# Side-chain preferences of a minibinder against an Okeania HEPN domain protein

The surface considered here is a mostly helical patch on the Swt1-like HEPN domain-containing protein from Okeania, where tyrosines lie among charged and polar side chains. It is the site covered by a helical minibinder of 93 residues.

Target sequence: MITKKQPSIDDYGDLIYKSLKLLAQALYPYIEERMREYYSDNWLKEAKNILKNQQGLNKRNLDEALRKDVSLHLKLIYKLWDNIFQYDLSQETEKSKSKVKKLLDIRNNFAHFLPFPKKKADIALDSIIQLLKTINAAEVENVEKMKNRKY

Starting binder sequence: SDDEDDEELDRRVRRIIRQARKLKKNLSEDNAEDIIDFIGKVYKRDPAAYEELLIKHIAALEKEEKNGNNSEAIQMGLRQAKFGLRRLRKKNQ

Here is the predicted structure of the unmutated complex.
Amino acid sequence: MITKKQPSIDDYGDLIYKSLKLLAQALYPYIEERMREYYSDNWLKEAKNILKNQQGLNKRNLDEALRKDVSLHLKLIYKLWDNIFQYDLSQETEKSKSKVKKLLDIRNNFAHFLPFPKKKADIALDSIIQLLKTINAAEVENVEKMKNRKY
Amino acid sequence: SDDEDDEELDRRVRRIIRQARKLKKNLSEDNAEDIIDFIGKVYKRDPAAYEELLIKHIAALEKEEKNGNNSEAIQMGLRQAKFGLRRLRKKNQ
């Protein structure tokens, strides 16, 4: 008997979208705290300098974009890895920085409407959950609930 | 084995230590940023050397302050090196 509970492709895409939104919600205050420690009151100016070559970024609205755009968060973490983020985010594995690059690729795939079959979705969710756990973000519980409900 | 990569990193660490000793006389905005950036790369390979480099670099930058060099590069270098040292010590508690 063939089960009819297989979710549609949209179900996995919606799960990834919601998980990336929760990731952005968690990452913004974390990045602000670390960048304020490193750059003091100039942290937004430094963030603008690091991000100035991003296509579509409007200087007037950077503060709003930075609060919501997980791609900007991941780019800051990647570019400031050696100076700021490796102390928190470097784990036993040597590939901790490459995990940030892979998350950026996942977000870009979503933004280009590429499909998220179950195997890609599992990898993406596990990466998001791991990062949320590493920064002790409460949002991890919401992402884990959504993953368990779909599987 | 990647012993050649480890030897190259060790040579780079020794070069940074020599450059930090030169910083007592020749600190500049350009080499201050290079030193901080390279010190961060040492962290995973040799945490004890990393801590020693940060302590020596802070001392060199504080000497520049006492000698009247209060440039933005010196002040930012101090903040950044002290950040690294603080994060390292919190992790090792």

All structures and binding effects described here are computed and would need to be confirmed by experiment. Each mutant is made from the best design so far and compared with it, and replacements always refer to the binder.

## The binder's fourth helix

The first mutant, F83Q, exchanges an aromatic ring in helix 4 for a polar amide. The starting design has no reliable placement on the target, so its contacts are unknown. The mutant scores below the start and is set aside. It is also unplaced, and loss of hydrophobic surface is only a tentative explanation.

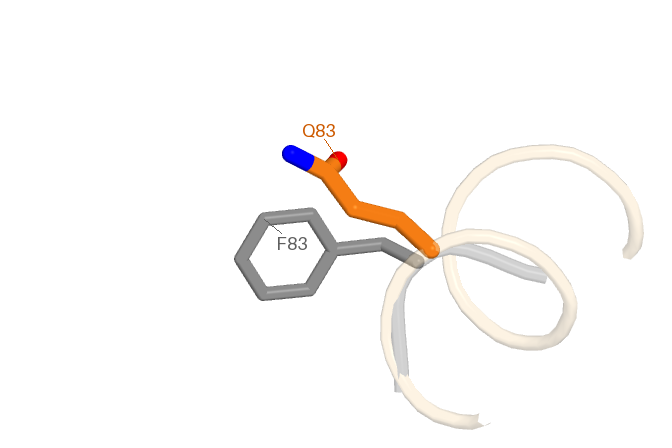
F83Q, with no target residue near enough to draw; close-ups show the old side chain in gray, the new in orange and target residues in blue. The close-ups each come from a single predicted structure, whose polar contacts are dashed; some don't hold up in repeat predictions, and the text doesn't count them.

R79N substitutes a short, neutral amide for a long, positive side chain one turn earlier. Predicted binding is about the same, and the arginine stays. With neither complex well defined, this says little about the position.

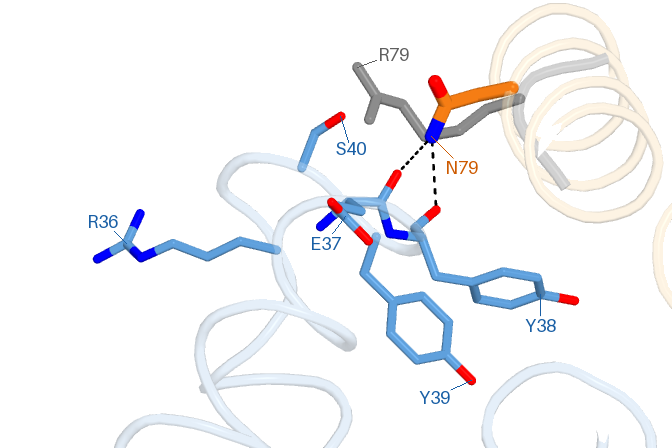
R79N beside target R36, E37, Y38, Y39 and S40.

Q80F and G84S together add a ring and a small hydroxyl side chain to the same helix. The pair is predicted to weaken binding and is dropped. The placement remains uncertain, and neither replacement can be blamed individually.

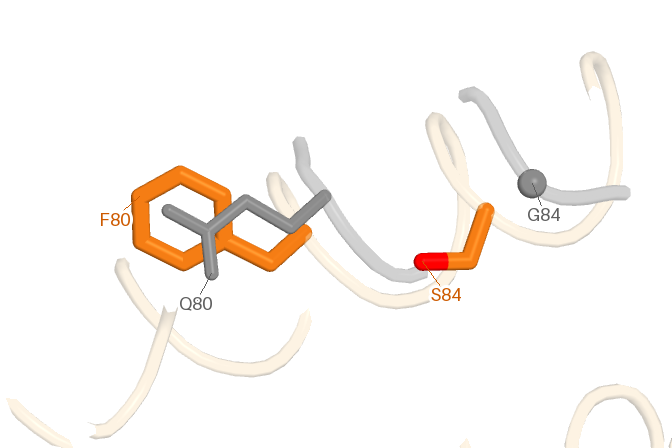
Q80F and G84S, with no target residue close enough to appear.

R87W puts a bulky indole in place of a flexible arginine whose partners are likewise unresolved. The mutant is expected to be a weaker binder, so the start is retained. No dependable contacts are available to explain the loss.

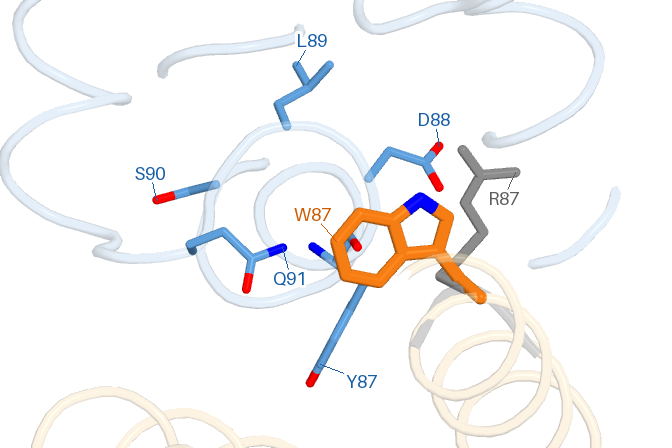
R87W with target Y87, D88, L89, S90 and Q91.

## Around target Y87

Y50H replaces a tyrosine in helix 3, also without assignable contacts, with a smaller ring. This mutant scores far above the start and becomes the best design so far. The binder now takes a well-defined position, with its H50 lying against target Y87 and hydrogen bonding to it. The imidazole probably offers a polar atom at a distance that the longer phenol cannot match.

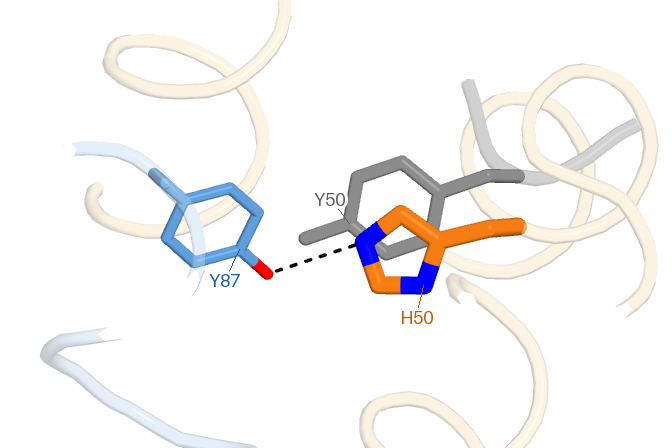
Y50H next to target Y87.

R87M alters a helix 4 arginine that, in this complex, rests on target Y87 and forms a salt bridge with target D88, but also lies near the positive target R34. The replacement is predicted to strengthen binding and is carried forward. Methionine gives up the salt bridge and fits against target R34 and Y87. Binder Y43 also gains contact with target Y87, while binder K90 comes near the like charge of target R34. A neutral, flexible chain plausibly relieves repulsion at position 87 without the rigid bulk of tryptophan, although tryptophan was tried in a different background.

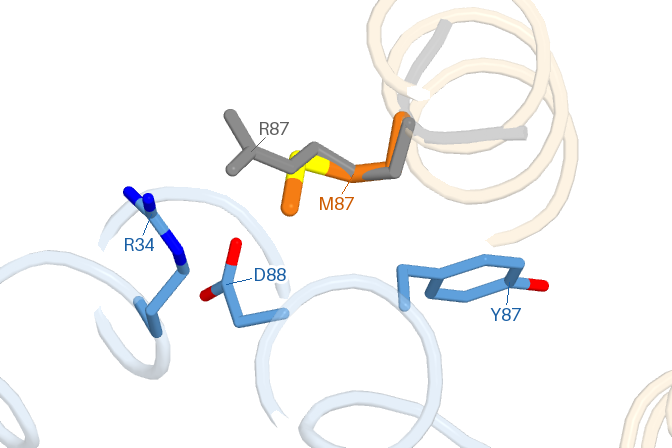
R87M among target R34, Y87 and D88.

## Helices 2 and 4 across the patch

G40P in helix 2 is paired with A60K in helix 3. Binder G40 hydrogen bonds through its backbone to target Q86, whereas A60 has no persistent partner on the target. The mutant is expected to be a much weaker binder and is discarded. Proline presses against target Q86 and S90, K60 stays out of steady contact, and the binder shifts. Binder R79 and Q80 gain contacts, but binder D37, K41 and Y43 lose theirs with target N83, D82 and Q86, respectively. Proline, which adds bulk and lacks a backbone NH, is the likelier cause, though it is not tested alone.

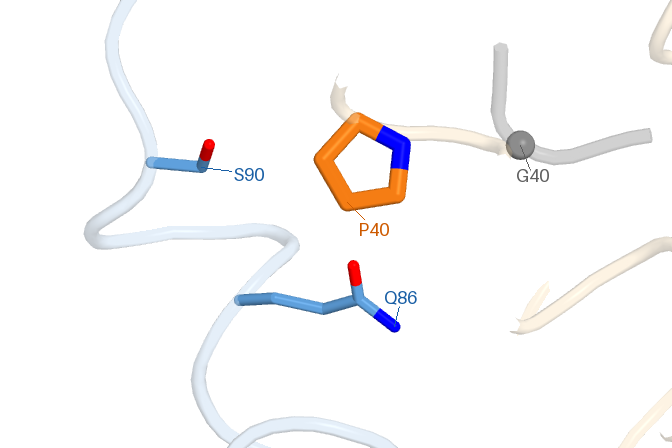
G40P with target Q86 and S90.

R79E reverses the charge of a helix 4 residue that hydrogen bonds to the backbone of target R36 and E37 and leans on target S40. The mutant scores far below the best design so far. Glutamate makes only a hydrogen bond to target S40. Arginine, which is retained, can donate to backbone carbonyls, whereas a carboxylate cannot and may also be repelled by target E37. The earlier indifference to asparagine may reflect a binder that was not yet seated.

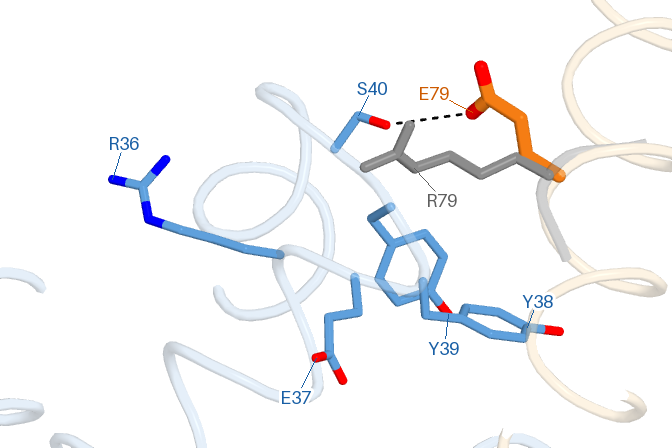
R79E alongside target R36, E37, Y38, Y39 and S40.

K91I, near the end of helix 4, replaces a lysine that hydrogen bonds to the backbone of target Y87 and S90. Predicted binding is essentially unchanged, and the lysine is kept. Isoleucine lies against target Y87, so nonpolar contact may roughly repay the lost hydrogen bonds.

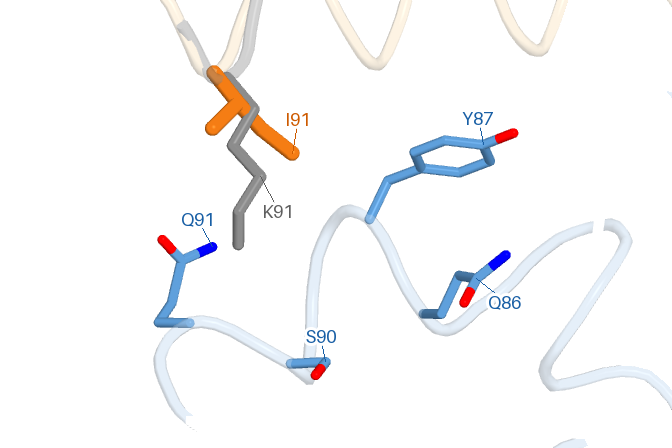
K91I with target Q86, Y87, S90 and Q91.

Y43G and R79A shorten two side chains at once. Binder Y43, in helix 2, covers target Q86 and Y87, while R79 holds the backbone of target R36 and E37. The combination is predicted to weaken binding greatly and is not adopted. The binder no longer has a dependable position, perhaps because both helices lose support, but the two effects cannot be separated.

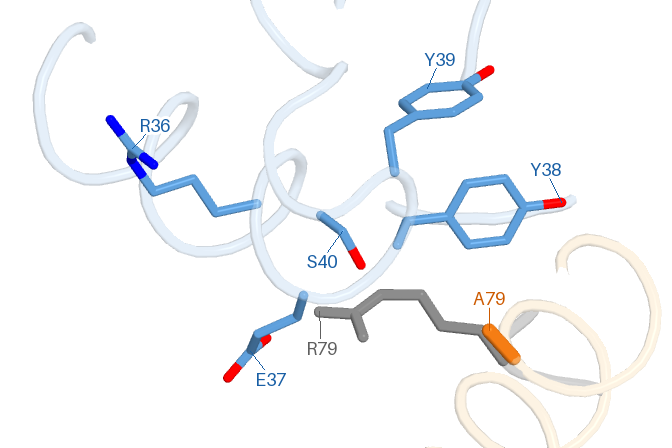
R79A beside target R36, E37, Y38, Y39 and S40.

R45D in helix 2 accompanies F83P in helix 4. Binder R45 makes no lasting target contact, whereas F83 nestles among target R34, E37, Y38, I84 and Y87. This mutant scores far below the best design so far and is dropped. Its placement is unresolved. Proline would remove the ring and could distort the helix, although the charge reversal may also contribute.

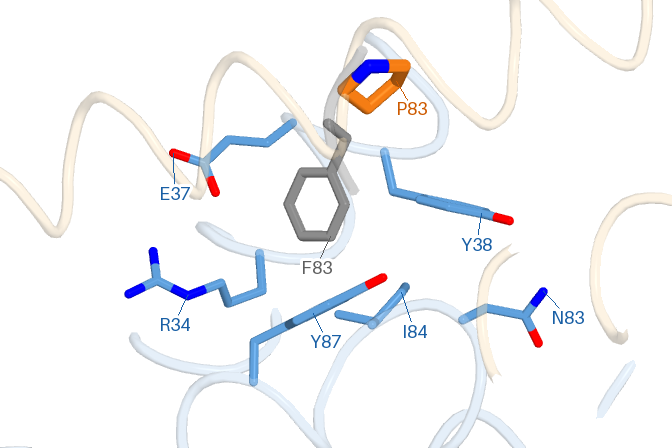
F83P overlaid on the earlier complex, with target R34, E37, Y38, N83, I84 and Y87.

R45G changes that same helix 2 arginine on its own. It is expected to hurt binding severely and is rejected. The complex is again poorly defined, and direct contacts do not explain why. Glycine and aspartate both favor helices less than arginine and both remove its positive charge, so the position may support the binder's own structure.

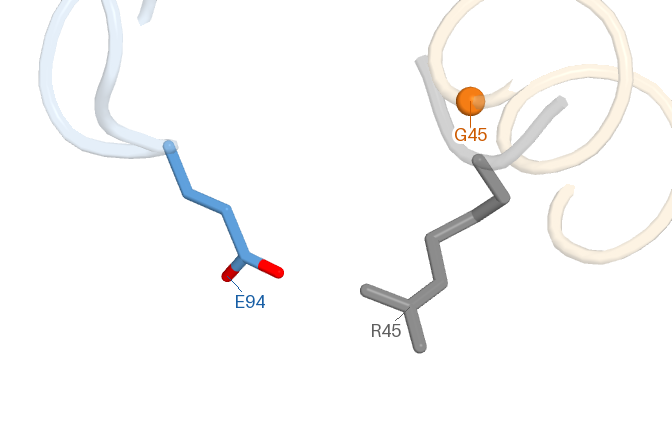
R45G overlaid on the earlier complex, with target E94.

Q80E places a negative charge on a helix 4 side chain that rests against target Y38. The mutant is expected to be a far weaker binder, and glutamine stays. Glutamate still touches target Y38, but binder R79 loses its hydrogen bonds to the target backbone, and binder K91 loses the one to target S90. Since the shape hardly changes, the charge is probably responsible, perhaps by diverting the neighboring R79.

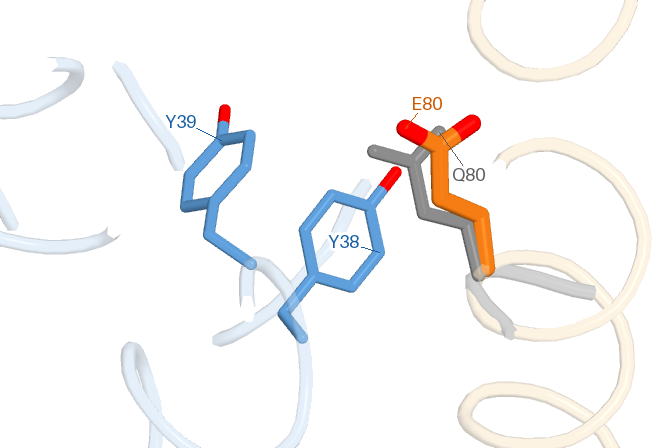
Q80E near target Y38 and Y39.

G40N adds an amide side chain where the backbone of helix 2 hydrogen bonds to target Q86. It is predicted to weaken binding sharply and is not kept. No reliable placement emerges. Taken with the proline mutant, this suggests that the helix approaches the target too closely here to accommodate either side chain.

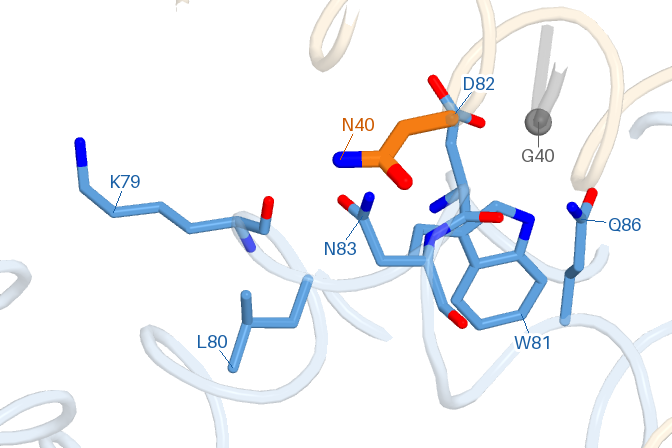
G40N overlaid on the earlier complex, with target K79, L80, W81, D82, N83 and Q86.

K24I in helix 1 is combined with L88F in helix 4. Binder K24 has no regular contact with the target, and L88 touches target Y87. The mutant scores above the best design so far, and both replacements are kept. Phenylalanine also lies against target Y87, I24 finds no steady partner, and the salt bridge from binder K41 to target D82 is lost. Aromatic packing may account for the gain, but an effect of isoleucine on the binder's fold cannot be excluded.

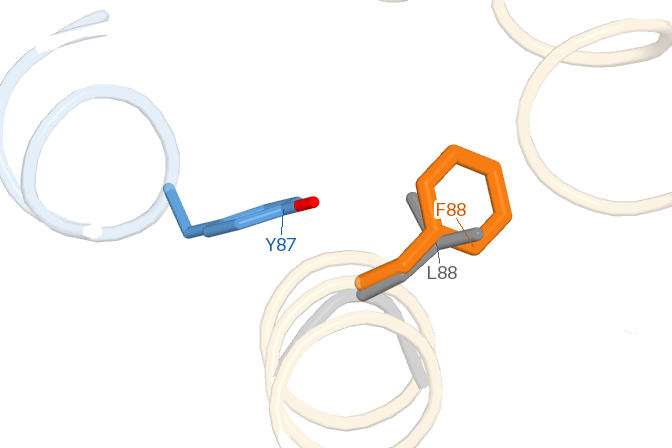
L88F next to target Y87.

## The interface as a whole

The best design overall carries K24I, Y50H, R87M and L88F, and is expected to be a much stronger binder than the start.

Final binder sequence: SDDEDDEELDRRVRRIIRQARKLIKNLSEDNAEDIIDFIGKVYKRDPAAHEELLIKHIAALEKEEKNGNNSEAIQMGLRQAKFGLRMFRKKNQ

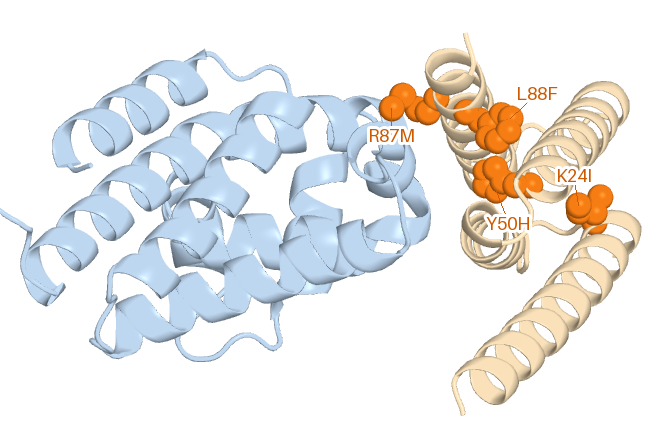
The final complex, with the target in pale blue, the binder in pale orange and side chains that differ from the start as orange spheres.

The predictions favor a binder that surrounds target Y87, using a compact hydrogen-bonding ring at position 50 and a flexible, nonpolar chain at 87. Aromatic residues at binder positions 43, 83 and 88 complete this group, with F83 also reaching target Y38 and I84, although the evidence for 43 and 88 comes from paired replacements. On one flank, the models prefer arginine at 79, bonded to the target backbone, beside a neutral glutamine at 80. On the other they prefer glycine at 40, in a helix whose D37 and K44 pair with target N83 and E94, respectively. Binder position 91 accepts either lysine or isoleucine.

The predictions argue against negative charge at binder positions 79 and 80, added bulk at 40, loss of the ring at 83 and tryptophan at 87. They also favor keeping arginine at 45, even though it makes no steady contact with the target.